Fitting a nanobody to a bacterial YecH family protein

How does a binder hold on to a surface made largely of small and acidic side chains? That is the problem at this site on a bacterial YecH family metal-binding protein. A loop and a short strand offer serines, an alanine and backbone groups, while a neighboring helix mixes carboxylates with hydrophobic surface. Water already serves the polar groups well, so a binder must compensate for any water it displaces.

The target sequence: MSEDNKQIHGHAVMDMMIAADKPYSRETLRAEIIQRYGEDARFYTCSASDLDADELIDFLEAHGKFAGADSSFRVDPSKRCADDE

The starting nanobody: EVQLVESGGGLVQPGGSLRLSCAASGRTSSIEQMAWFRQAPGQEREFVAGIILFSGRTLYADSVRGRFTNSRDNSKNTLYLQMNSLRAEDTAVYYCAAARFASYRGLPKEESYDYWGQGTLVTVSS

Every structure and binding effect here comes from a prediction model, so treat each as a plausible guess that has not been measured.

Substitutions are always in the nanobody, whose binding loops are CDR1, CDR2 and CDR3. Each variant is built from, and compared with, the best design so far, called the parent sequence.

How do E32I and Y104L change affinity for the target? In CDR1, E32 hydrogen bonds to target S47 and H63, while Y104 in CDR3 rests against target E55.

Result: Predicted affinity falls sharply, and the model cannot place the nanobody with confidence. Isoleucine's side chain cannot form glutamate's hydrogen bonds, a plausible cause, although both substitutions could contribute.

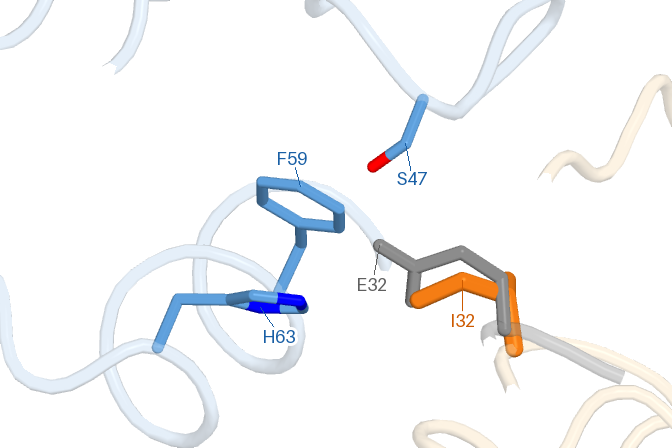
E32I beside target S47, F59 and H63, with the old side chain gray, the new one orange and target residues blue. Throughout, dashed lines are the polar contacts of just the one model drawn; a bond that most other predictions lack is treated as absent in the text.

In CDR2, F54 lies against target A48, L51, E55, D58 and F59. In CDR3, F101 covers target S47 through S49, S103 hydrogen bonds to target S49, and Y104 meets target E55. Claim: F54L, F101P, S103Y and Y104H make a better binder. Agree or disagree?

Result: Disagree; it is predicted to bind far worse, with no reliable arrangement. Two well-placed phenyl rings are gone, and proline may also distort the CDR3 backbone.

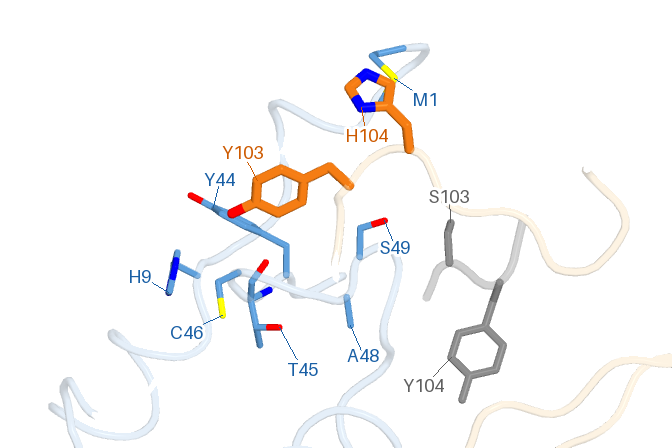
S103Y and Y104H overlaid on the parent's pose, with target T45, C46, A48 and S49.

In what direction, if any, would Q33R and Y104L move binding? Q33 in CDR1 has no lasting contact with the target, and Y104 leans on target E55.

Result: Predicted binding stays about where it is, and the parent sequence is kept. Neither new side chain holds a contact. Nanobody F101 and A102 gain packing on target C46 and A48, respectively, while S103 loses its hydrogen bond and R105 stops packing on target D50. These shifts may offset one another, and the tyrosine looks dispensable.

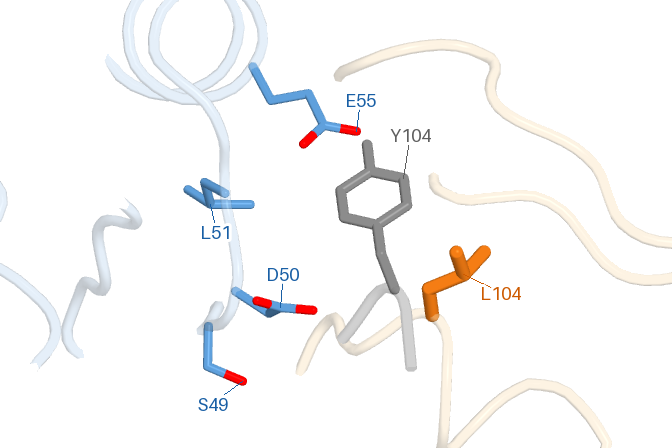
Y104L with target S49, D50, L51 and E55.

Do F54W, R57N, A102L and Y104P improve recognition of the target? F54 spans the target's strand and helix, and R57 in CDR2 forms a salt bridge with target E55, which Y104 also touches. The backbone of A102 in CDR3 hydrogen bonds to that of target S47 and S49.

Result: No, modelled recognition worsens. W54 contacts target D58, F59, A62 and H63, farther along the helix, and N57 has no partner. L102 keeps the backbone bonds and packs on target A48 and L51, while P104 meets target L51 and E55. Nanobody R105 gains a bridge to E55, but S103 loses its hydrogen bond. The new contacts may not repay the shifted ring and the missing arginine.

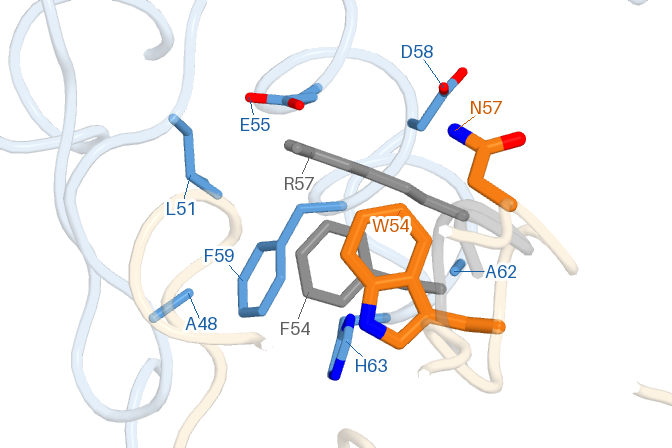
F54W and R57N with target E55, D58, F59, A62 and H63.

How does affinity respond to F54L and F101S? F54 sits against the target patch around L51 and F59, and F101 lies over target S47, A48 and S49.

Result: It is expected to drop steeply, and no dependable complex emerges. Leucine is hydrophobic but lacks a flat face, and serine is small and polar, so both positions probably lose packing.

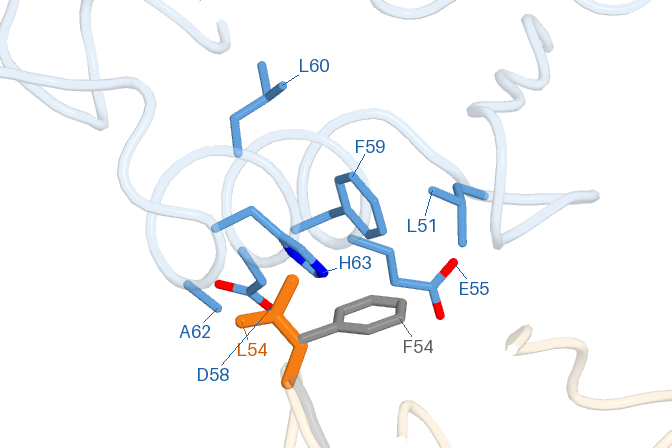
F54L overlaid on the parent's pose, near target L51, E55, D58 and F59.

Claim: F54T and F101I, which put branched side chains in place of the rings on target F59 and target S47 through S49, improve on the parent sequence. Agree or disagree?

Result: Disagree; computed binding is much worse, and the nanobody's position is uncertain. Both replacements branch close to the backbone and probably cannot reach across the surfaces that phenylalanine covers.

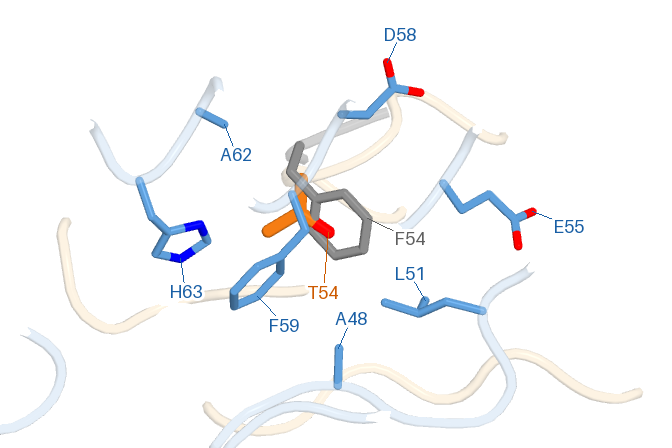
F54T superimposed on the parent's pose, with target A48, L51, E55 and F59.

Which way, if any, would E32W and F54M move binding? E32 supplies hydrogen bonds to target S47 and H63, and F54 nestles against target L51 and the helix.

Result: Far downward in the prediction, which offers no trustworthy contacts. Tryptophan may crowd a polar spot, while flexible methionine may be a poor stand-in for a rigid ring.

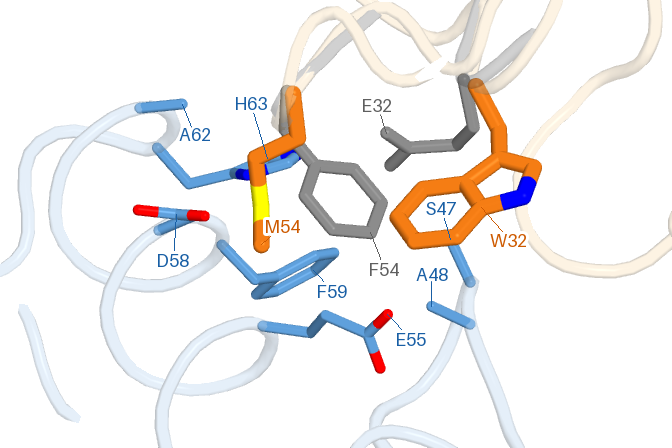
F54M and E32W overlaid on the parent's pose, with target S47, E55, F59 and H63.

Do R57F and F101Y confer better recognition? R57 pairs its positive charge with target E55, and F101 rests on target S47 through S49.

Result: No, predicted recognition declines. F57 finds no steady contact. Y101 keeps the old ring's contacts and adds target C46, while nanobody A102 gains packing on target A48 and S103 loses its bond to target S49. With the ring packing preserved, the lost salt bridge is the likelier cause, though it is not tested alone.

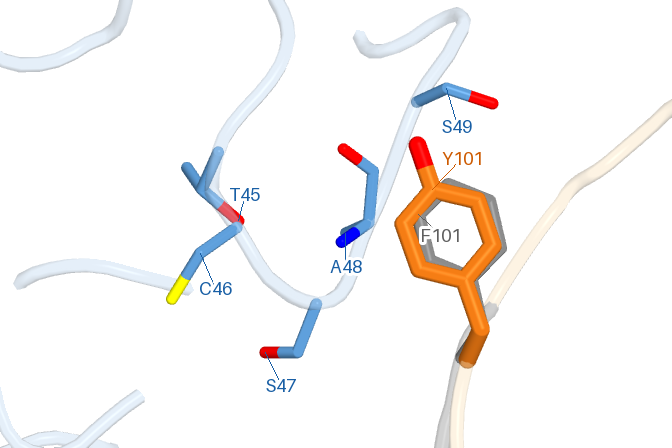
F101Y with the target stretch from T45 to S49.

What do E32S, F54V, A102L and R105K do to affinity? E32 bonds to target S47 and H63, F54 lies against the helix, and A102 pairs with the target backbone. R105 in CDR3 packs against target D50 and forms a salt bridge with it.

Result: They lower computed affinity greatly, leaving no convincing binding geometry. Lysine retains the charge, and L102 has already proved compatible with the modelled backbone pairing, so suspicion falls on the shortened side chains at 32 and 54.

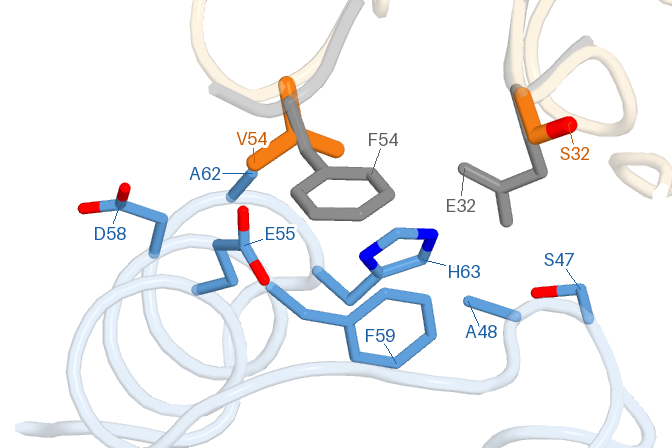
F54V and E32S laid onto the parent's pose, with target S47, D58, F59 and H63.

F54 and Y104 both touch target E55, while F101 and A102 line the target segment from S47 to S49. Claim: F54H, F101G, A102M and Y104N give a better binder. Agree or disagree?

Result: Disagree; it is expected to bind far worse, and its placement is unresolved. Histidine is more polar than phenylalanine, and glycine removes a side chain altogether, probably costing packing and loosening CDR3.

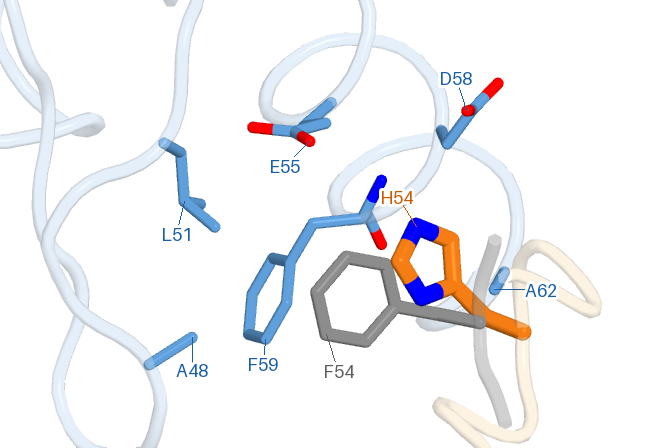
F54H overlaid on the parent's pose, with target A48, L51, D58 and F59.

In what direction would R100Y, F101Q, A102H and R105Y shift binding? Within CDR3, R100 only grazes target S47, F101 and A102 run along target S47 through S49, and R105 bridges to target D50.

Result: Steeply downward, according to the model, with no clear docking position. Removing two positive charges near an acidic surface could hurt, as could exchanging the ring at 101 for a polar amide.

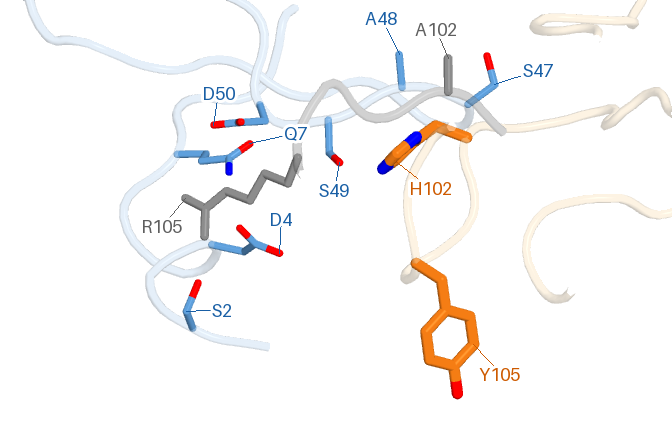
A102H and R105Y superimposed on the parent's pose, with target S47, A48, S49 and D50.

Do E32D and F101M help the nanobody recognize its target? Both original residues touch target S47, with E32 also reaching target H63 and F101 covering target A48 and S49.

Result: No, predicted recognition is far poorer, and no pose is well supported. Charge and hydrophobicity are conserved, which suggests that reach or shape matters. Aspartate is a carbon shorter than glutamate, and methionine has no ring.

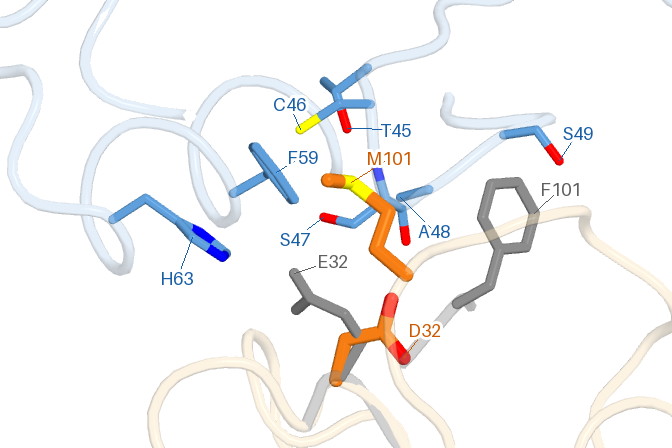
F101M and E32D overlaid on the parent's pose, with target S47, A48, S49 and H63.

How do E32T, F101L, Y104H and R105T alter affinity? E32 and F101 meet the target around S47, Y104 touches target E55, and R105 pairs with target D50.

Result: Modelled affinity falls a long way, and the contacts cannot be read reliably. The short threonines probably forfeit polar interactions while leucine covers less than the ring, but the costs cannot be separated.

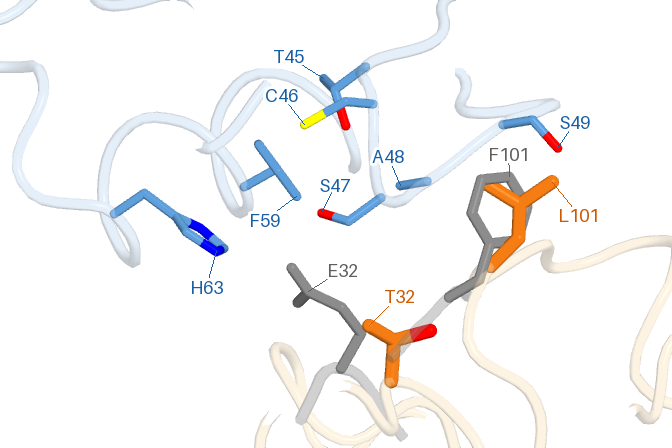
F101L and E32T with target S47, A48, S49 and H63.

S55 in CDR2 brushes target D58, and R100 brushes target S47. F101 covers target S47 through S49, and R105 bridges to target D50. Claim: S55G, R100W, F101Y and R105K improve binding. Agree or disagree?

Result: Disagree; predicted binding is much worse, without a credible complex. The parent's contacts do not explain this well, since two substitutions are conservative and two affect residues that hardly meet the target.

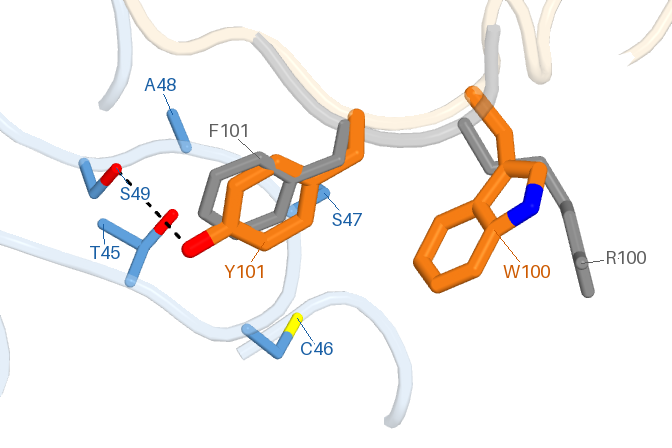
F101Y and R100W beside target T45 through S49.

Where, if anywhere, would S103H and S112A move binding? Both lie in CDR3, where S103 hydrogen bonds to target S49 and S112 makes no regular target contact.

Result: Upward, in the prediction, and this variant becomes the parent sequence. H103 packs against target S49 and D50, while A112 stays out of contact. Nanobody A102 gains packing on target A48, and R105 loses its packing on target D50. The histidine ring may cover the strand better than serine does, though an indirect effect of A112 remains possible.

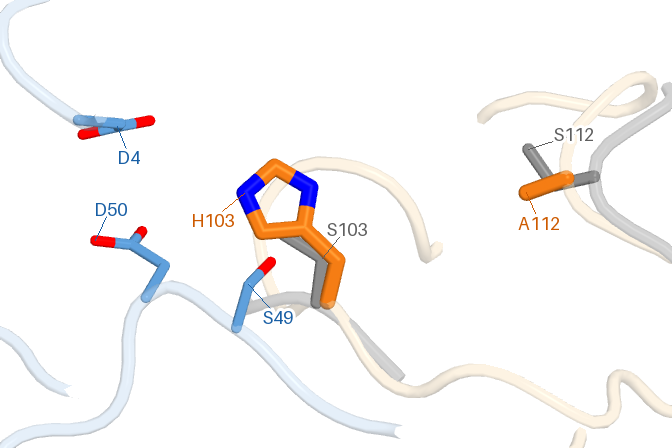
S103H and S112A with target D4, S49 and D50.

Do S55A, A102V, Y104L and Y113F improve recognition? In this parent, S55 rests on target D58, and A102 pairs with the target backbone and touches target A48. Neither Y104 nor Y113, also in CDR3, holds a steady contact.

Result: Yes, predicted recognition improves, and all four substitutions join the parent sequence. V102 keeps alanine's contacts. L104 adds a backbone hydrogen bond to target S49 and packs on target L51 and E55, while H103 also bonds to S49. A55 and F113 have no steady partners, and F54 leaves target A48. Nanobody R105 trades its salt bridge with target D50 for packing and approaches the like charge of target R42.

Extended pairing along the strand plausibly outweighs the losses. Since Y104L brought no predicted gain alongside Q33R, any benefit from leucine seems to depend on its surroundings.

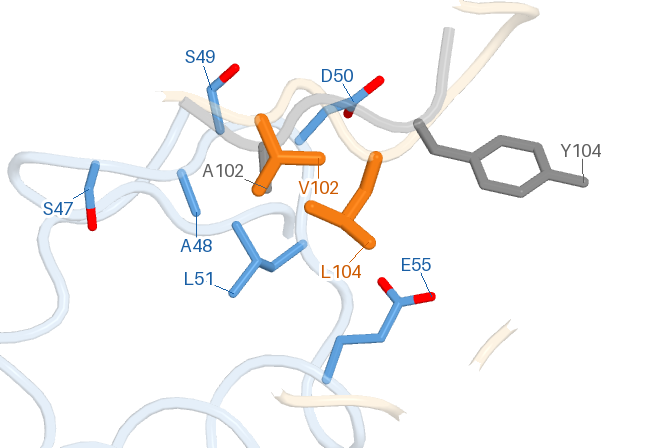
A102V and Y104L with target S47, A48, S49, L51 and E55.

How do F54Y, R57K, R100Q and F101V change affinity? F54 contacts target L51, E55, D58 and F59, and R57 bridges to that same E55. R100 skims target S47, and F101 covers target C46 through S49.

Result: Expected affinity drops heavily, and the model no longer settles on a pose. Valine probably leaves the target loop uncovered, and tyrosine's hydroxyl may fit poorly against the helix, but no single substitution can be blamed.

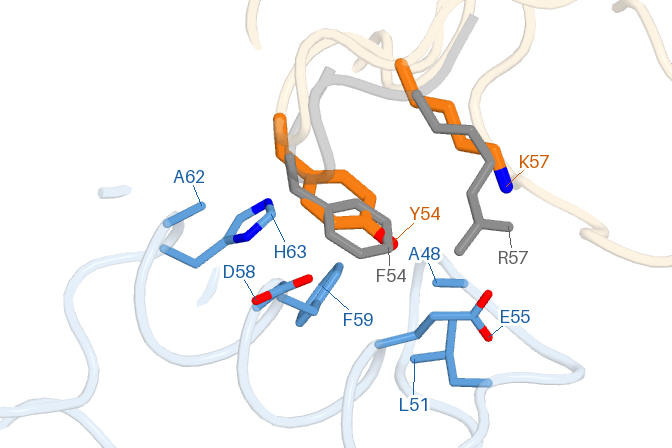
F54Y and R57K with target L51, E55, D58 and F59.

V102 and L104 both bond to the target backbone, with V102 packing on target A48 and L104 on target L51 and E55. Claim: V102A and L104F make a better binder. Agree or disagree?

Result: Disagree; it is predicted to bind far worse. A102 keeps its backbone bonds but loses target A48. F104 touches target D50, L51 and E55 but lacks the backbone bond to S49. Nanobody H103 loses target D50, and R105 exchanges bridges to target D52 and E55 for one to D50, although F54 regains target A48. A smaller residue at 102 and a bulkier one at 104 may together pull CDR3 out of its close fit.

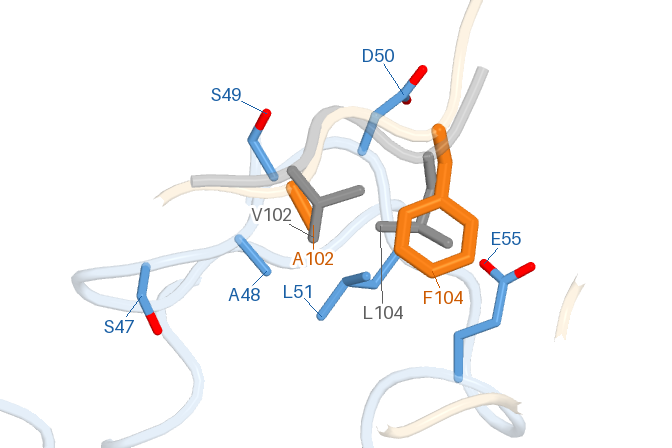
L104F and V102A with target A48, S49, D50, L51 and E55.

The best design overall carries S55A, A102V, S103H, Y104L, S112A and Y113F. It is predicted to bind far better than the starting nanobody, with moderate confidence in the modelled interface.

Its sequence: EVQLVESGGGLVQPGGSLRLSCAASGRTSSIEQMAWFRQAPGQEREFVAGIILFAGRTLYADSVRGRFTNSRDNSKNTLYLQMNSLRAEDTAVYYCAAARFVHLRGLPKEEAFDYWGQGTLVTVSS

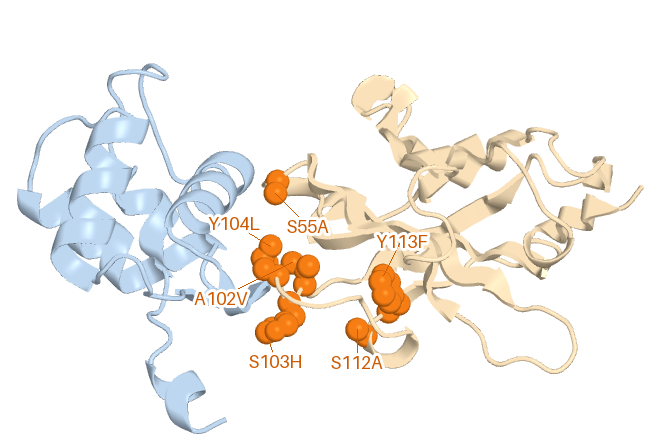
The final complex, with the target pale blue, the nanobody pale orange and side chains that differ from the start as orange spheres.

The predictions favor a binder that pairs its CDR3 backbone with target S47 and S49 and surrounds that pairing with fitted side chains. Valine at 102, histidine at 103 and leucine at 104 do this best as a group, covering target A48, D50, L51 and E55. On either side, the models prefer phenylalanine at 54 against the helix and an aromatic ring at 101 over target C46 through S49. They also favor glutamate at 32, long enough to reach target S47 and H63, and arginines at 57 and 105 facing the target's acidic residues.

The changes to avoid appear to be replacing those rings with smaller or more flexible groups, altering E32, removing the arginines, and combining alanine at 102 with phenylalanine at 104. Because the substitutions always come in groups, the predictions support this overall pattern more firmly than any one residue's share in it.